Q: The target is a metal-dependent transcriptional regulator from Oscillospiraceae: MLSSSSTRYLLAIYELSNGGAAVRSVDIANLLQVSRASVVKCLKKLVEEGLIQKEYYGNVQFMPLGVREANRIYTEYTLLFTYFSQCLRLSTASARNDAIAALCYFSEEGKEVLMQRALKNAGCASPNRI

The starting nanobody is: QVQLVESGGGLVQAGGSLRLSCAASGRTSSIYVMAWFRRAPGKEREFVAAILLFGGGTYYTDSVKGRFTISRDHAKNTVSLQMNSLRPEDTAVYYCAALPVDRPTPENLFSWGQGTRVTVSA

A: None of these binders has been made or assayed; their structures and binding effects are computed.

Q: Numbering sequentially along each chain, would the Y59V, L99H mutant hurt the binder's grip on the target?

A: Yes, predicted binding is far weaker. In the starting binder, CDR2's Tyr59 rests against target Gln116 and Leu119, and CDR3's Leu99 against target Thr78 and Leu79. The mutant cannot be placed reliably, and neither substitution can be blamed separately.

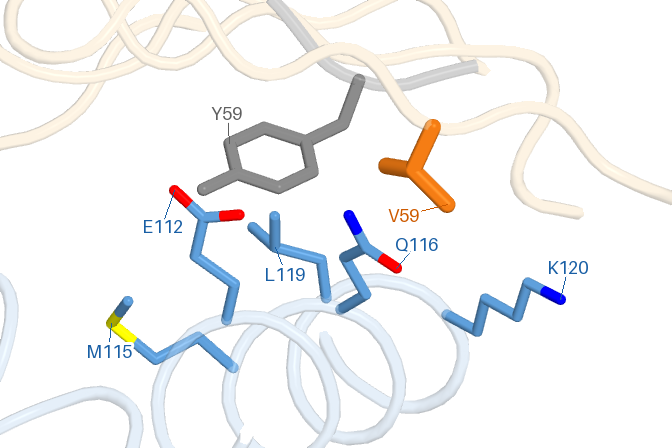
Y59V, with the old side chain gray, the new one orange, and target residues including Gln116 and Leu119 blue. In every panel, a dashed line is a polar contact in that particular model; the discussion ignores those that don't recur across predictions.

Q: Does L52I with L99F make the binder less effective?

A: Yes, far less effective in the prediction. Binder Leu52, in CDR2, normally meets target Thr75. Phenylalanine may be too bulky for Leu99's place beside target Thr78 and Leu79, but no dependable structure emerges to check this.

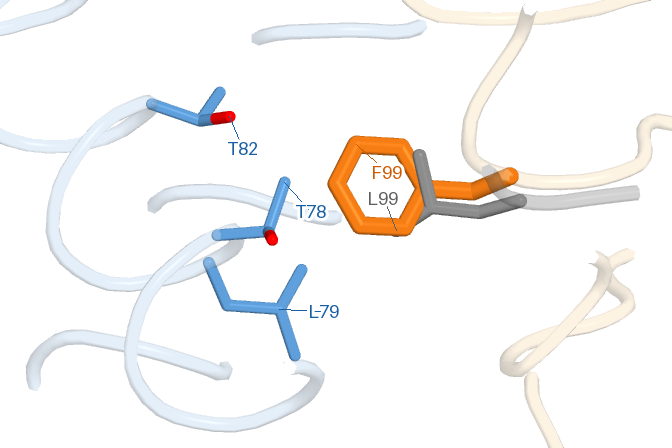
L99F beside target Thr78, Leu79 and Thr82.

Q: What does L52I alone do to the strength of the complex?

A: It is predicted to weaken it greatly, again leaving the binder's placement uncertain. Isoleucine branches closer to the backbone than leucine, which may spoil the fit against target Thr75. This substitution could account for the previous result by itself.

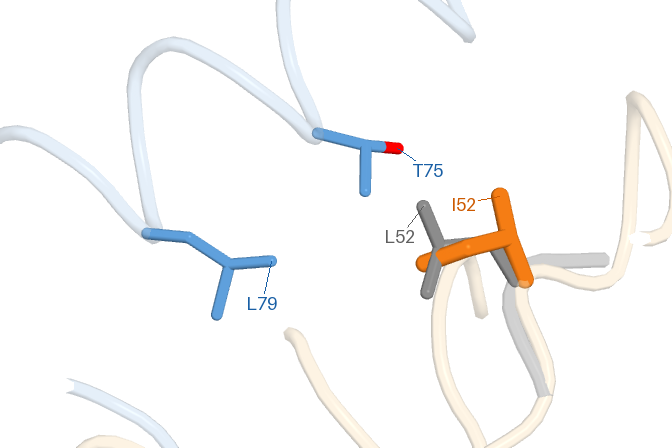
L52I laid onto the earlier design's pose, with target Thr75 and Leu79.

Q: Would F110W hurt the binder's grip?

A: No, it improves predicted binding. In CDR3, Phe110 touches target Ala122, while the larger tryptophan also reaches Leu119, probably burying more nonpolar surface. Binder Tyr59 gains a hydrogen bond to target Glu112 too. This becomes the best design so far, and F110W is carried forward.

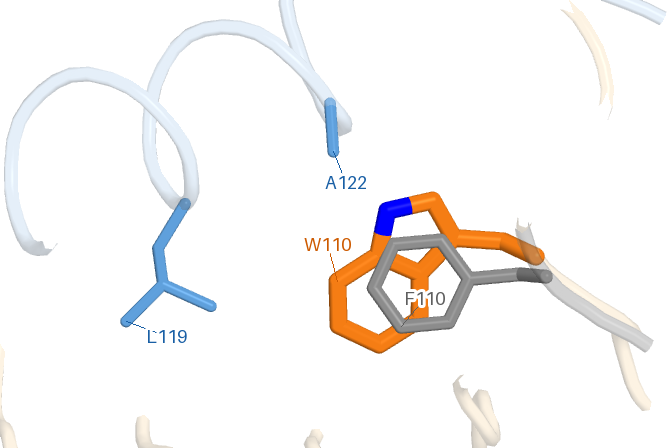
F110W beside target Leu119 and Ala122.

Q: Does adding F54M and L109F make the binder less effective?

A: Yes, modelled binding is much poorer. Beforehand, CDR2's Phe54 lies against target Asn71 and CDR3's Leu109 against target Thr82. With no trustworthy arrangement for the mutant, it is unclear whether the lost ring or the added one matters more.

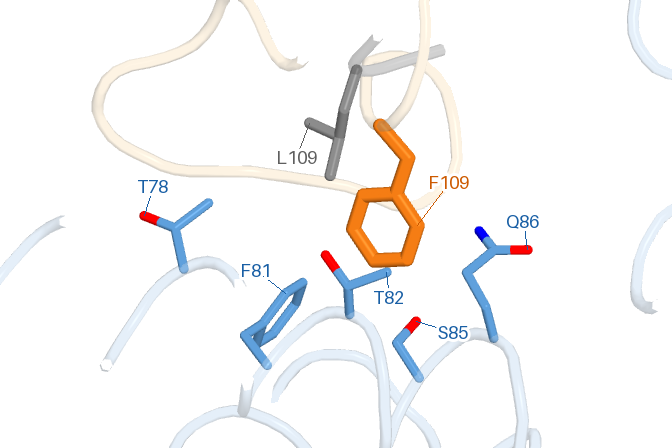
L109F near target Phe81, Thr82 and Gln86.

Q: What does Y59L do to the strength of the complex?

A: It weakens the predicted complex sharply, leaving no convincing binding geometry. Binder Tyr59 hydrogen-bonds to target Glu112 and stretches across Gln116 and Leu119. Leucine lacks both ring and hydroxyl, suggesting that hydrophobicity alone is not enough here.

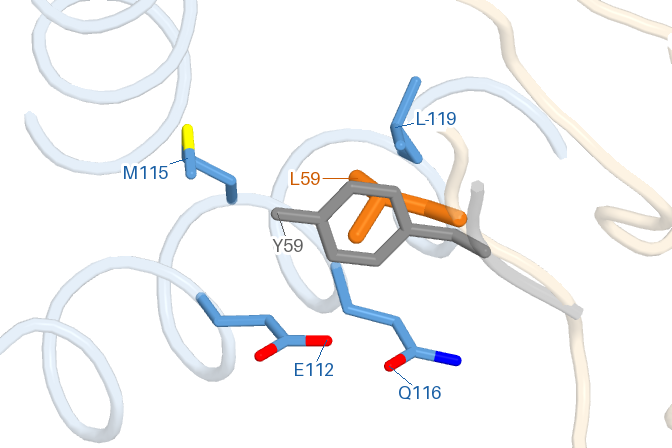
Y59L beside target Glu112, Gln116 and Leu119.

Q: Would A50L loosen the binder's grip?

A: Yes, it is expected to weaken binding. CDR2's Ala50 touches target Leu119, and leucine adds Leu79, but the binder shifts. Its Leu52 loses target Leu79, while its Tyr32 leaves target Thr75 and switches its hydrogen bond from Tyr14 to Tyr74. The extra bulk seems to displace useful contacts.

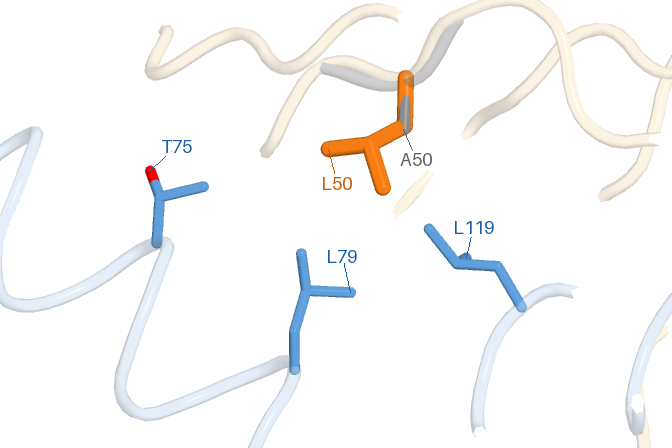
A50L with the old binder laid onto the new pose, near target Thr75, Leu79 and Leu119.

Q: Does A50R with P104G render the binder less effective?

A: Yes, far less, according to the prediction, which finds no reliable placement. A long, charged arginine may fit poorly beside target Leu119, while glycine removes the CDR3 proline ring that touches target Phe81. Either could contribute.

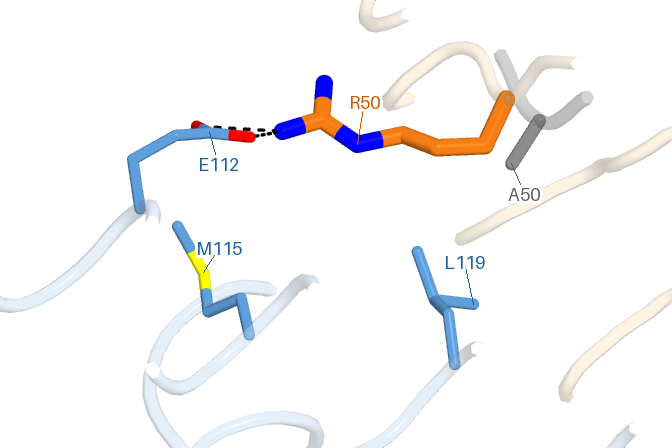
A50R near target Glu112, Met115 and Leu119.

Q: What do G57K and L109S do to the strength of the complex?

A: They strengthen it in the prediction. CDR2's Gly57 has no lasting contact, whereas lysine forms a salt bridge with target Glu112. Binder Ser109 gives up leucine's contact with target Thr82, and elsewhere binder Arg103 engages target Tyr14. The charge pairing is a plausible cause, though it is not isolated. Both substitutions join F110W in the best design so far.

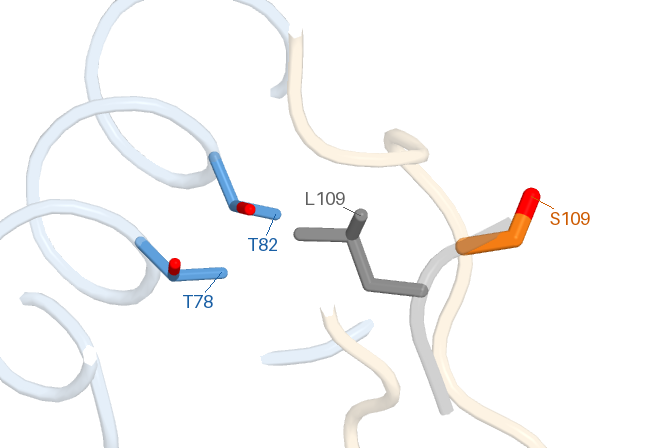
L109S beside target Thr78 and Thr82.

Q: Would L99D hurt the binder's grip?

A: Yes, computed binding falls steeply. Binder Leu99 nestles against target Thr78 and Leu79, but aspartate only grazes Thr78. A short, charged side chain probably loses that packing and is costly to bury beside a leucine.

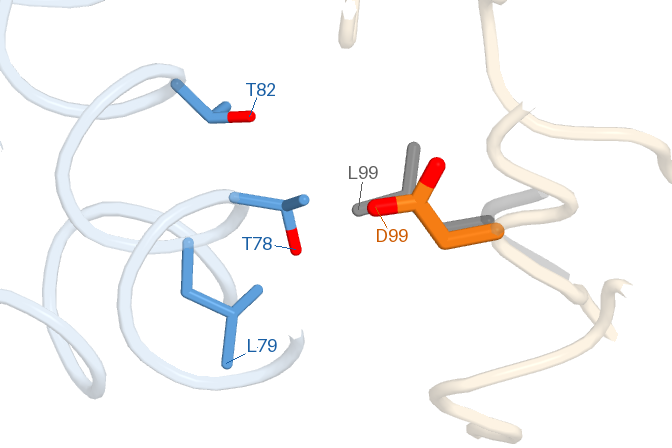
L99D near target Thr78, Leu79 and Thr82.

Q: Does Y59G with N108D make the binder less effective?

A: Yes, it is predicted to be far less effective. Binder Tyr59 now covers target Glu112, Met115, Gln116 and Leu119, whereas glycine scarcely reaches Gln116. In CDR3, Asn108's packing against target Thr82 gives way to a faint contact with Gln86. Losing tyrosine is the likelier cause, given Y59L, but aspartate may contribute.

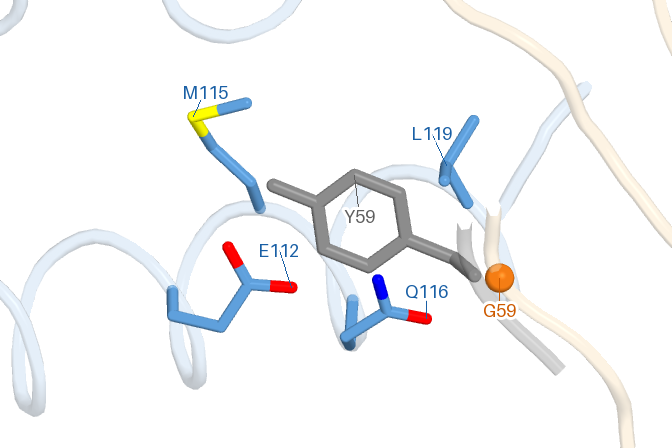
Y59G beside target Glu112, Met115, Gln116 and Leu119.

Q: What do Y59N and R103A do to the strength of the complex?

A: They weaken the modelled complex severely, and its geometry becomes uncertain. Besides the broad Tyr59 ring, the binder loses CDR3's Arg103 side chain, which hydrogen-bonds to the backbone of target Tyr14 and lies near Asn18 and Tyr74. The two losses cannot be separated.

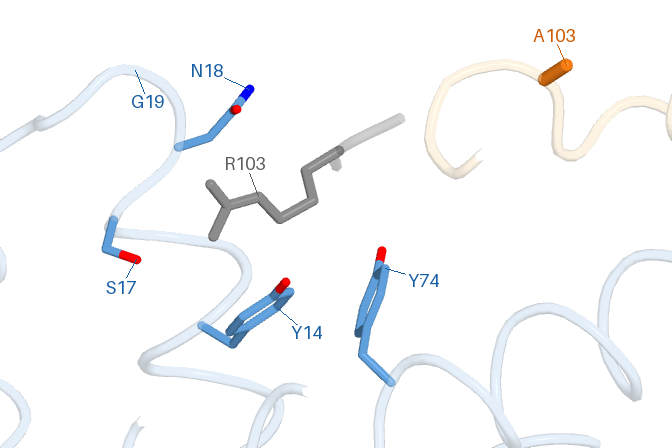
R103A laid onto the earlier design's pose, with target Tyr14, Asn18 and Tyr74.

Q: Would N108T hurt the binder's grip?

A: No, predicted binding holds about steady. Binder residue 108 trades packing against target Thr82 for a backbone hydrogen bond to Gln86, and binder Tyr59 loses contact with target Gln116. These changes may roughly cancel, and the substitution is not kept.

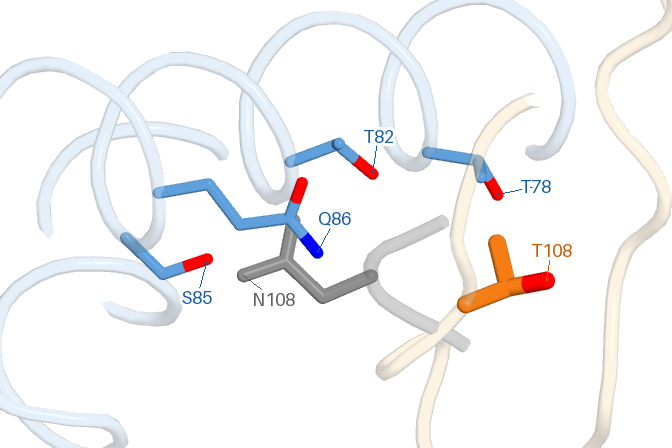
N108T near target Thr82 and Gln86.

Q: Does Y59A with L99H render the binder less effective?

A: Yes, expected binding is far weaker. Binder Ala59 retains only target Leu119, and binder His99 leaves target Thr78 and Leu79 to brush Thr82 and Gln86. The binder shifts, and its Tyr32 loses the hydrogen bond to target Tyr14. Both positions plausibly help hold it in place.

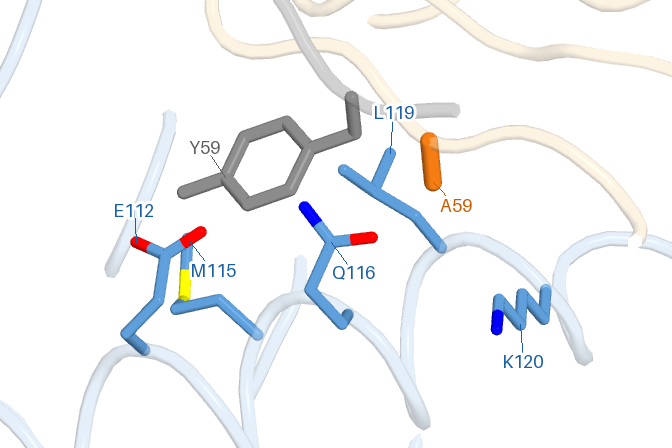
Y59A beside target Glu112, Met115, Gln116 and Leu119.

Q: What does Y32F do to the strength of the complex?

A: Nothing notable is predicted. CDR1's Tyr32 hydrogen-bonds to target Tyr14 and touches Thr75. Phenylalanine loses that bond but sits against target Tyr14, Asn71 and Thr75, so the hydroxyl appears dispensable. The best design so far keeps tyrosine.

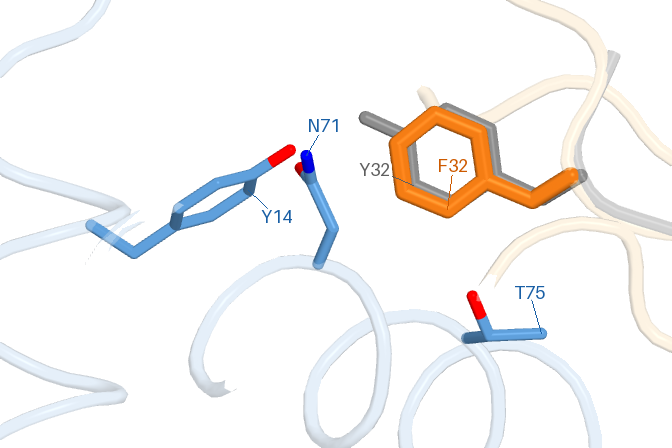
Y32F beside target Tyr14, Asn71 and Thr75.

Q: Would P104G with N108S loosen the binder's grip?

A: No, binding is expected to stay about level. Binder Pro104's backbone hydrogen bond to target Tyr74 gives way to a glancing contact with Asn18. Binder Ser108, like threonine, exchanges target Thr82 for a backbone hydrogen bond to Gln86, perhaps compensating. Neither substitution is kept.

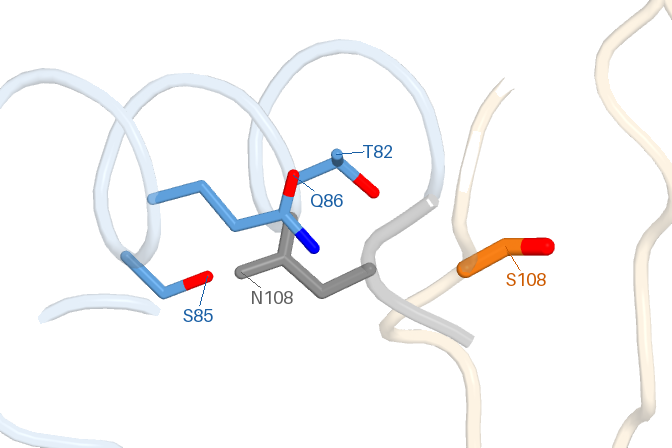
N108S near target Thr82, Ser85 and Gln86.

Q: Does P106G make the binder less effective?

A: No, more effective in the prediction, so it is kept. CDR3's Pro106 leans on target Tyr77 and Phe81, while glycine makes no persistent contact. Binder Val33 and Leu52 also lose target Leu79, but target Thr78 gains packing from binder Tyr32 and a hydrogen bond from binder Asn108. A more flexible loop may settle better, though the contacts alone do not establish this.

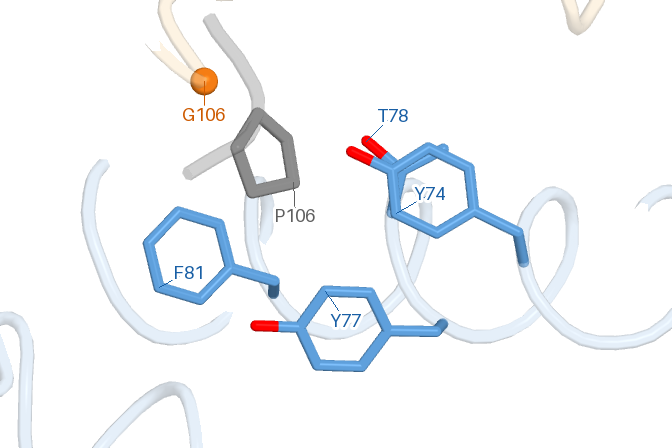
P106G near target Tyr77, Thr78 and Phe81.

Q: Which design is best overall?

A: The one carrying G57K, P106G, L109S and F110W, which has a confidently modelled interface and far better predicted binding than the start: QVQLVESGGGLVQAGGSLRLSCAASGRTSSIYVMAWFRRAPGKEREFVAAILLFGGKTYYTDSVKGRFTISRDHAKNTVSLQMNSLRPEDTAVYYCAALPVDRPTGENSWSWGQGTRVTVSA

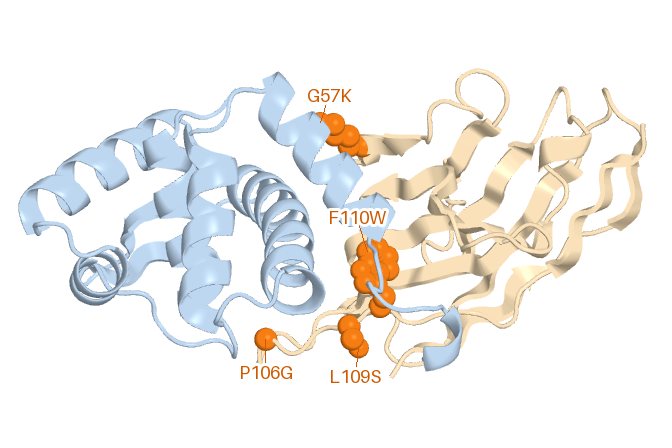
The final complex, with the target pale blue, the binder pale orange, and G57K, P106G, L109S and F110W as orange spheres.

Q: What does this target want from a binder?

A: The predictions favor closely fitted packing along its helices. The clearest preferences are binder Tyr59 across target Glu112, Met115 and Leu119, binder Leu99 against target Thr78 and Leu79, and binder Leu52 against target Thr75. Around target Leu119, they favor a small alanine at binder position 50 and a large tryptophan at 110. Glycine is preferred to proline at 106, and lysine at 57, facing target Glu112, is favored at least alongside serine at 109.

There is some latitude in the binder, with tyrosine or phenylalanine at 32 and small, neutral polar residues at 108. The predictions argue against shrinking Tyr59, putting a negative charge at 99, enlarging Ala50, or even swapping Leu52 for isoleucine.